Side-chain substitutions in a minibinder against a DUF1844 domain-containing protein

The starting design was a helical minibinder of 92 residues, directed against a DUF1844 domain-containing protein from Myxococcota. All structures and effects on binding described here came from computation, not experiment.

Target: MSDRDRPETPPTSDPPRKASESSSAPDAEPDAEPDAVDTDNLALGPLDFSTFILSLGSSAMVNLGRMPAPGSTAPSVDLPAAKQIIDILGILEEKTRGNLDDSEEKLIKSLLYDLRVQYVDAQQR

Starting design: SRLQRVIEVWAEIHKQFEKYEDLEDLADWLERKAEENADDPELRDYIRRAIRGVRRVARNPRLSYSVKRARVRFILDFLYLNHVFLLLMRSQ

Folding the sequences together gives this model.
């Protein structure tokens, strides 16, 4: 099979910033994943505020005993660690006030509320 | 329950990661695992995200093998934490 059928440049008008970005955003599948530009988080999509907050929230949940740590099926509780992460999220909420979009603001506020309720519940055991 | 099934699938994935030396073989195993869970499209999609991450790491010539293993471990841990946490938040 000859490859002469494709010698010409496709003349699609893309003076593309994409070409300048392809060094950091390879031909990732154009499926539900966002741009995979961060090499430290290749499978996770670009790190944004929501993803960062969710990672802290999941760590708090592990320490609250609500989900097992990775690689385990048995939960365990570490309330001092959970409190530290919840306090970090509280600092982030305060320091970002006025700088979040609606979805980000709803996320951190609902997350803090849920985690604080669960922390109090766990203390009463 | 669906949550318990998801937790058990991820525990198996992590166990298999510890067993597989060749990361491309791990990715091939994960493809079969995704197909086995086609009845849970969200779980399948999370496994497919893991496959993409594992293969991208495996094929990066700038990384030593030990760094590749550490990166894959991080990817699997993060996808597990994200998936299970979102299921828990929805059930609240």
């Amino acid at each position: 099979m000859s490859d002469r059928d494709r010698p010409e440049t496709p003349p699609t008008s893309d003076p593309p910033r994409k070409a300048s970005e392809s060094s950091s955003a390879p031909d990732a599948e154009p499926d539900a994943e966002p741009d995979a530009v961060d090499t430290d988080n290749l499978a996770l999509g670009p790190l944004d505020f929501s993803t960062f907050i969710l990672s802290l929230g999941s760590s708090a949940m592990v320490n609250l005993g609500r989900m097992p740590a990775p690689g385990s099926t048995a939960p365990s509780v570490d309330l001092p660690a959970a409190k530290q992460i919840i306090d970090i999220l509280g600092i982030l909420e305060e320091k970002t006030r006025g700088n979040l979009d609606d979805s980000e603001e709803k996320l951190i506020k609902s997350l803090l509320y849920d985690l604080r309720v669960q922390y109090v519940d766990a203390q009463q055991r | 329950s669906r949550l318990q099934r998801v937790i058990e699938v991820w525990a198996e994935i992590h166990k298999q990661f510890e067993k597989y030396e060749d990361l491309e073989d791990l990715a091939d195993w994960l493809e079969r695992k995704a197909e086995e869970n086609a009845d849970d499209p969200e779980l399948r999609d999370y496994i497919r995200r893991a496959i993409r991450g594992v293969r991208r790491v495996a094929r990066n010539p700038r990384l030593s093998y030990s760094v590749k293993r550490a990166r894959v471990r991080f990817i699997l841990d993060f996808l597990y934490l994200n998936h299970v946490f979102l299921l828990l938040m929805r059930s609240q």

The binder sat mainly on its fourth helix. Its F78, L81, F85 and L88 lay along a helical stretch of the target from T51 to M61 and the loops on either side. Binder Y80 hydrogen-bonded to the backbone of target P68, and helix 1 touched the same loop through I7 and H14. Each new design was made from, and compared with, the best so far, called the reference.

1. The first design combined F78L, Y80A, L88W and Q92D. In helix 4, F78 had touched target L44, T51 and S55, Y80 the M67–P70 loop, and L88 M61, R66 and M67; terminal Q92 had no stable partner. The variant was expected to fall far short of the reference in binding. It could not be placed confidently on the target, and no single substitution could be blamed.

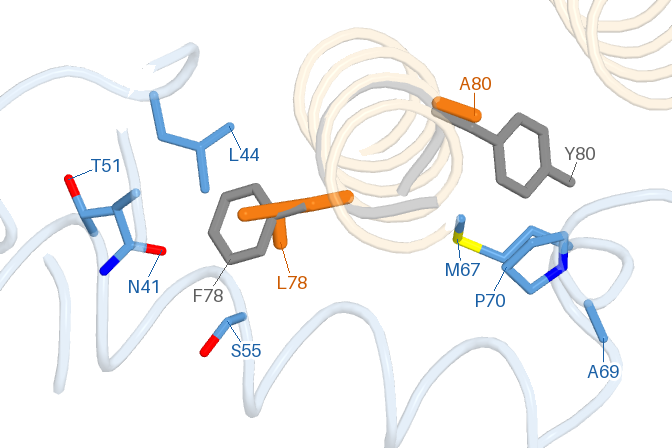
F78L and Y80A overlaid on the earlier pose near target L44, T51 and M67, with old side chains gray, new ones orange and target residues blue. The close-ups each come from a single predicted structure, whose polar contacts are dashed; some don't hold up in repeat predictions, and the text doesn't count them.

2. F85T shortened a helix 4 residue that lay against target L54, G57, S58, M61, M67 and L111. The predicted hold was neither firmer nor looser, and the reference stood. Threonine kept only S58 and M61, but the binder shifted and its M89 reached target S110 and L111, perhaps compensating.

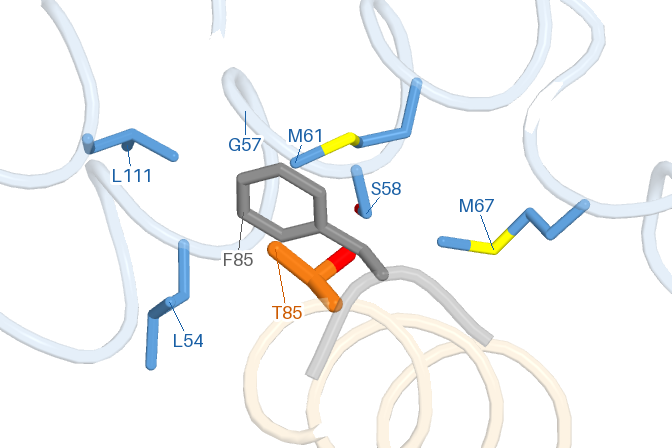
F85T among target L54, S58, M61 and L111.

3. I7Y, R71I, L81F and N82Q came together. I7 had touched target P68 and T73, R71 had formed a salt bridge with D40, L81 had met S58, M67 and P70, and N82 had grazed L54. The combination greatly impaired modelled binding and was dropped. The pose moved, the salt bridge vanished and F81 lacked the M67 contact, though the individual effects could not be separated.

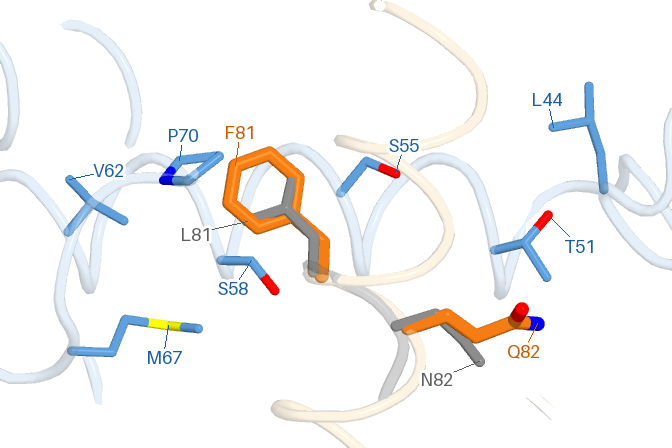
L81F and N82Q near target T51, S58 and M67, with the old binder overlaid on the new pose.

4. N82R lengthened the helix 4 side chain that only grazed target L54. The model estimated that it boosted binding, and this design became the reference. Arginine lay against L54 and hydrogen-bonded to target S55 and the backbone of T51. Its long stem and hydrogen-donating tip probably reached partners too distant for asparagine.

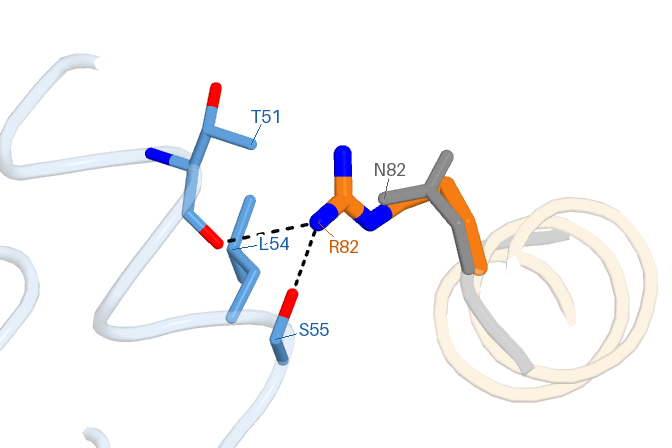
N82R beside target T51, L54 and S55.

5. R82Y put an aromatic ring in place of that arginine, with its bonds to target T51 and S55. The variant was expected to bind far less well, so R82 stayed. Tyrosine rested on target L44, T51 and L54 in a shifted pose but made neither hydrogen bond, suggesting that packing could not replace them.

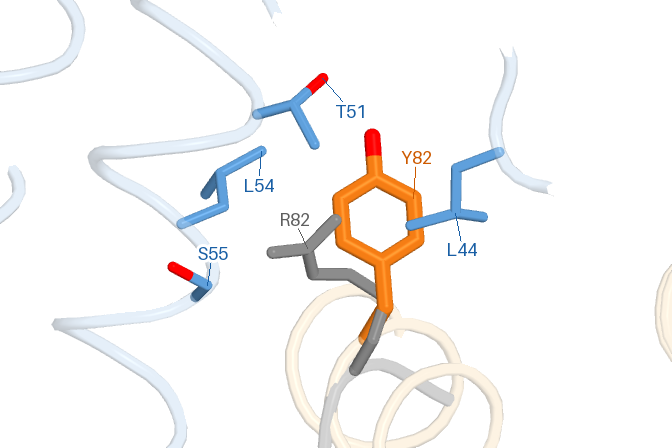
R82Y near target L44, T51, L54 and S55.

6. R71K changed a helix 4 residue that, in the current reference, merely brushed target N41. The predicted hold was about the same, and the substitution was not adopted. Lysine found no lasting partner, so apparently little had been at stake.

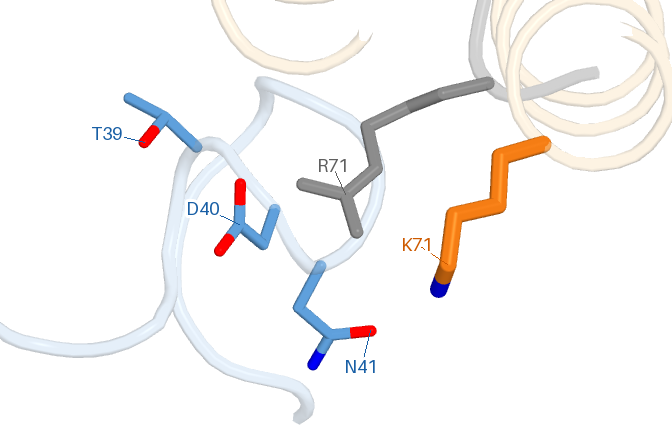
R71K near target T39, D40 and N41.

7. L79M replaced a helix 4 leucine resting on target L44. It impaired predicted binding, and leucine was retained. Methionine still touched L44, so the contacts did not explain the loss.

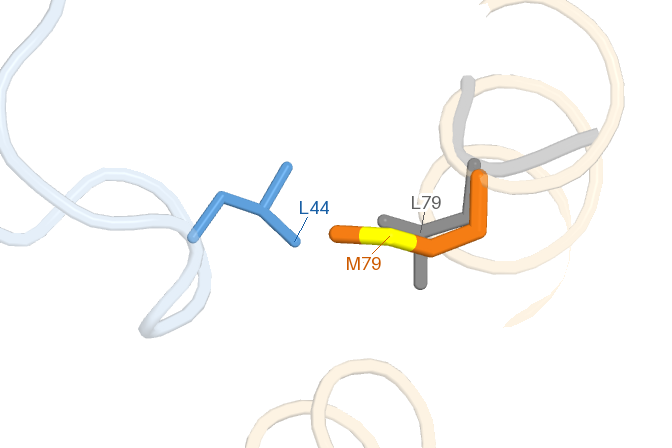
L79M beside target L44, with the old binder overlaid on the new pose.

8. R82T placed a short, branched residue where arginine had engaged target T51, L54 and S55. The model estimated that binding diminished sharply, and the design was discarded. Threonine made no stable contact and the binder moved. Although polar, it was presumably too short to bridge the gap.

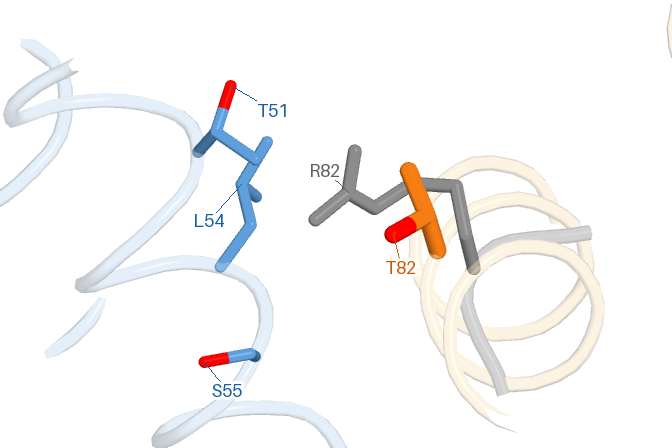
R82T near target T51, L54 and S55.

9. V84A trimmed a helix 4 residue lying against target M67. The variant was expected to surpass the reference, and it took over that role. Alanine kept the M67 contact, while binder Y80 lost target A69. The contacts offered no clear explanation, but alanine favors helices more than valine and may have fitted more easily beside M67.

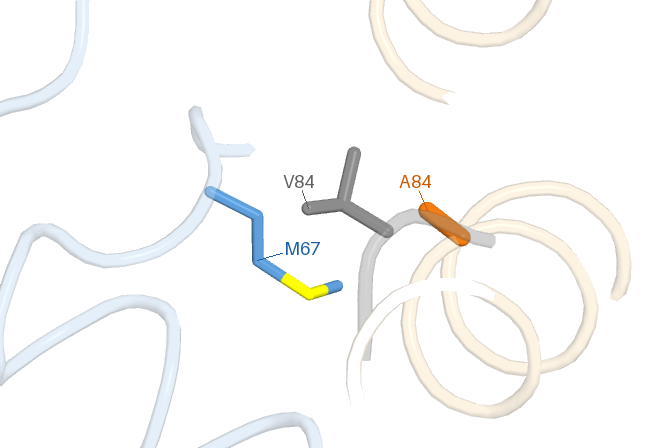
V84A beside target M67.

10. H14Y, R52D, F74Y and A84L were combined. H14 had touched target G71, F74 had met L42 and L44, and A84 had met M67; R52, in helix 3, had no stable partner. The predicted hold was far looser, and none was kept. The pose shifted, Y74 lost target L42, and binder F85 lost target M67. Crowding by L84 was one possible cause, but it was not tested alone.

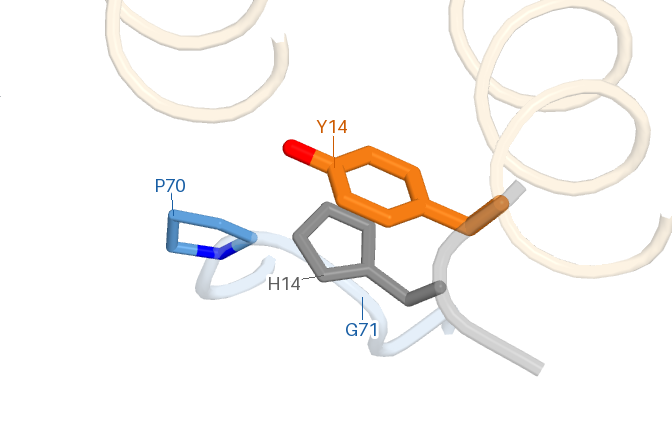
H14Y beside target P70 and G71.

11. The next design carried R56K in helix 3 and S66A, R71K and F78A in helix 4. R56 had touched target V37, S66 had no stable partner, R71 had brushed L42, and F78 had rested on L44. Together they improved predicted binding, and all four entered the reference. K56, A66 and K71 made no lasting contacts, while A78 still met L44. The binder resettled, its L79 gaining target A43 and its R82 gaining L44, as its F74 and I75 left L44. Removing the ring may have allowed this, but no design isolated F78A.

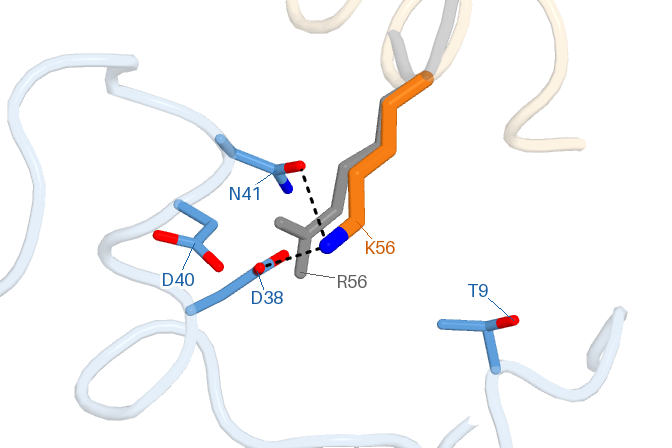
R56K near target D38, D40 and N41, with the old binder overlaid on the new pose.

12. Q92V altered the binder's last residue, which grazed target R66. The model estimated essentially no change in binding, so Q92 remained. Valine only brushed target D114, as might be expected at the edge of an interface.

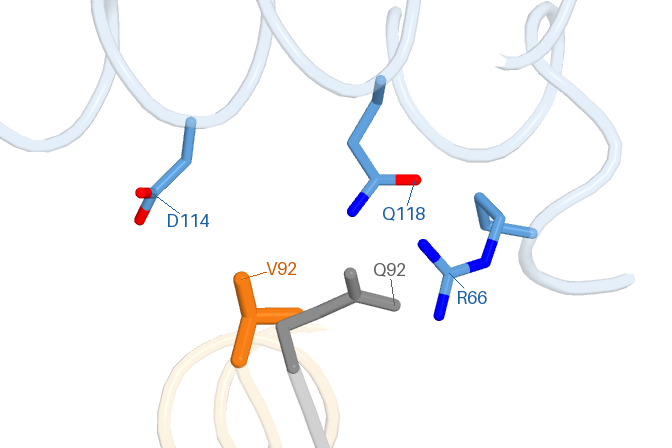
Q92V near target R66, D114 and Q118.

13. R82Y was made on the current reference, where arginine touched target L44 and bonded to T51 and S55. The variant was expected to fall short in binding and was set aside. Tyrosine met L44 and L54, the pose moved, and binder A78 lost target L44. The missing hydrogen bonds were again the likely cost.

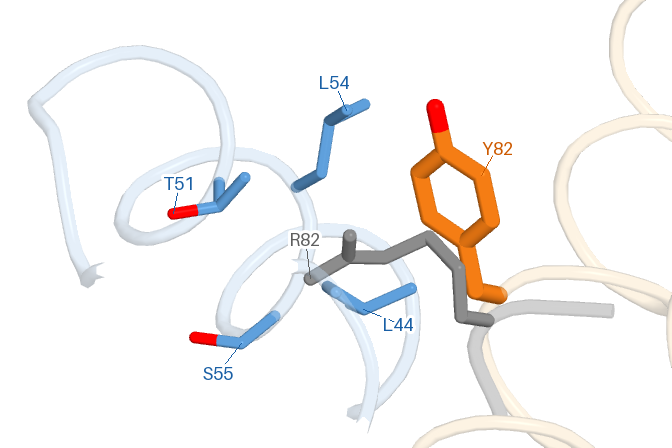
R82Y among target L44, T51, L54 and S55.

14. H14Y, now alone, enlarged the helix 1 residue touching target G71. The predicted hold was no firmer or looser, and the reference stood. Tyrosine added target P70, and binder R73 bonded to that proline's backbone, but binder I7 lost target T73. This suggested that H14Y by itself had not caused the loss in design 10.

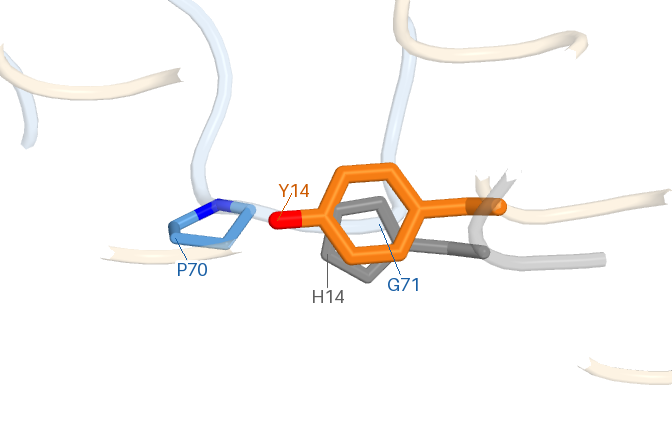
H14Y near target P70 and G71.

15. Q92H introduced a ring at the terminus that grazed target R66. It did not appreciably move predicted binding and was not kept. Histidine touched target D114 and hydrogen-bonded to Q118 in a shifted pose. A bond from an exposed chain end may gain little over bonding to water.

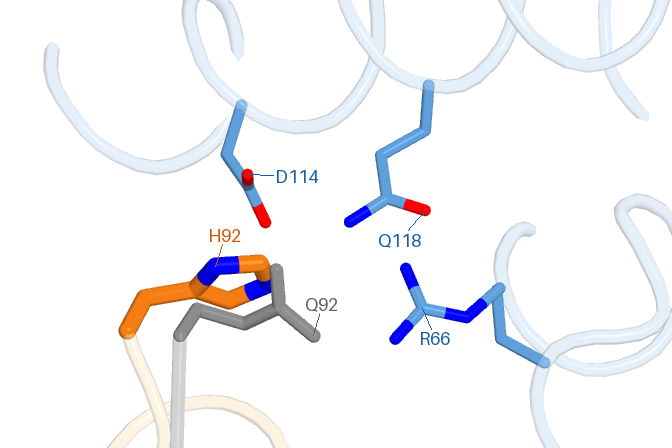
Q92H near target R66, D114 and Q118.

16. H14A removed the ring that met target G71. The model estimated that binding was about unchanged, and histidine stayed. Alanine scarcely reached G71, implying that this contact mattered little, although new contacts from binder R49 and Y80 to target A43 and M67, respectively, might have compensated.

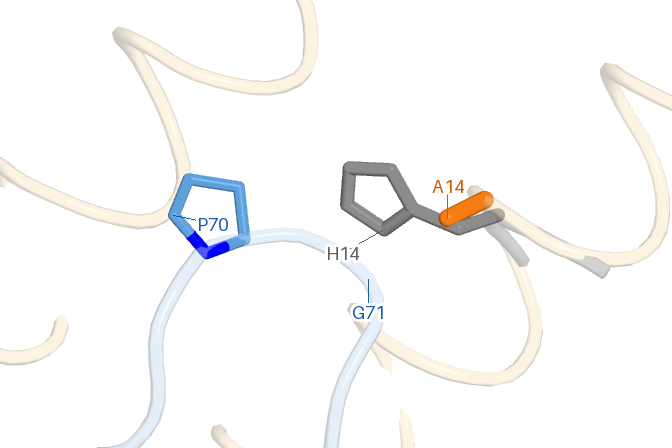
H14A near target P70 and G71.

17. F85Y added a hydroxyl to the ring nestled among target L54, G57, S58, M61, M67 and L111. The variant was expected to equal the reference and did not replace it. Tyrosine kept all these partners, while binder L88 lost target M61. The hydroxyl seemed to be tolerated without adding anything.

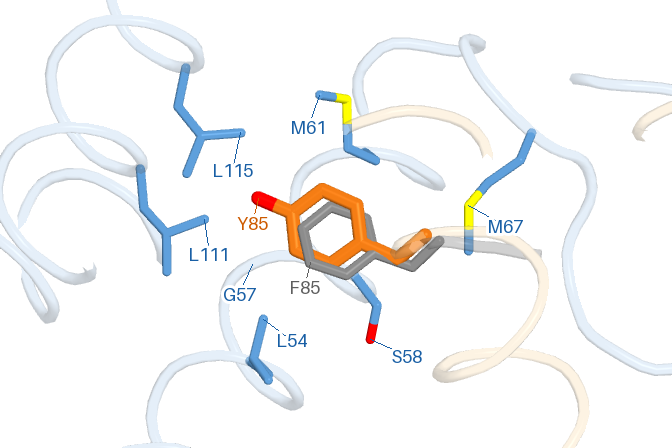
F85Y among target L54, M61, M67 and L111.

18. L88F enlarged a helix 4 residue lying on target M61 and R66. The predicted hold was looser, so leucine remained. Phenylalanine kept M61 but traded R66 for target Q118 as the binder shifted. The rigid ring probably fitted this site less well.

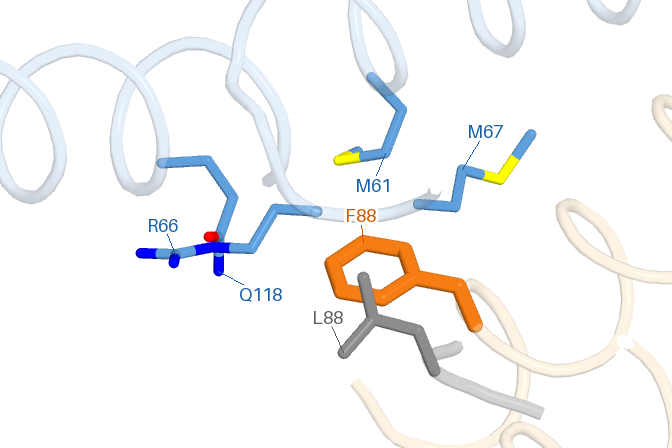
L88F near target M61, R66 and Q118.

19. H14I put an aliphatic side chain at the helix 1 contact with target G71. It left predicted binding about the same and was not adopted. Isoleucine touched target P70 and G71 in a shifted pose. Like tyrosine and alanine, it pointed to a permissive position.

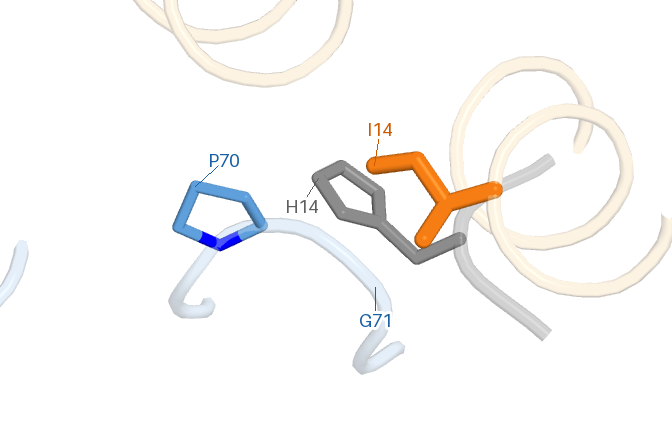
H14I beside target P70 and G71.

The best design overall was design 11, which was predicted to bind far better than the start and had a confidently modelled interface. It carried R56K, S66A, R71K, F78A, N82R and V84A.

Final design: SRLQRVIEVWAEIHKQFEKYEDLEDLADWLERKAEENADDPELRDYIRRAIRGVRKVARNPRLSYAVKRAKVRFILDALYLRHAFLLLMRSQ

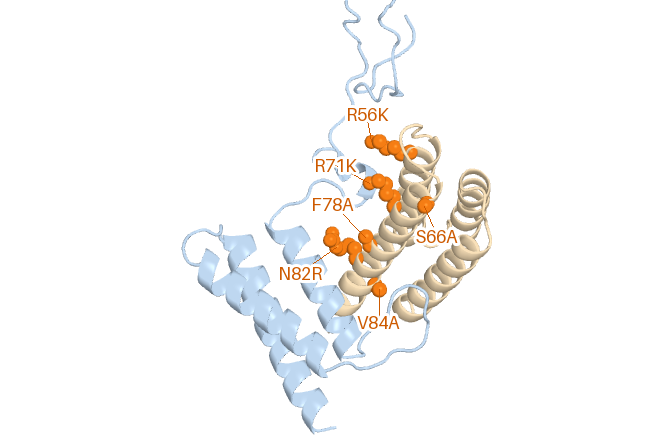
The final complex, with the target pale blue, the binder pale orange and side chains that differ from the start as orange spheres.

The predictions favored an interface carried by binder helix 4. The clearest preference was at position 82, for a long hydrogen-bond donor, arginine, reaching target S55 and the T51 backbone. They also favored alanine at 84 against target M67, leucine at 79 against L44, and leucine at 88 against M61 and R66. Alanine at 78 was supported only as part of a combination. Binder Y80 and L81 held the target's M67–P70 loop in the final model, but neither was varied alone.

Binder position 85 accepted either aromatic residue tried, and even threonine in a shifted pose, while 14, 71 and 92 were largely indifferent to the substitutions tested there singly. The predictions argued against tyrosine or threonine at 82, methionine at 79 and phenylalanine at 88. On this target they favored well-placed hydrogen bonds and closely fitting nonpolar side chains over added bulk.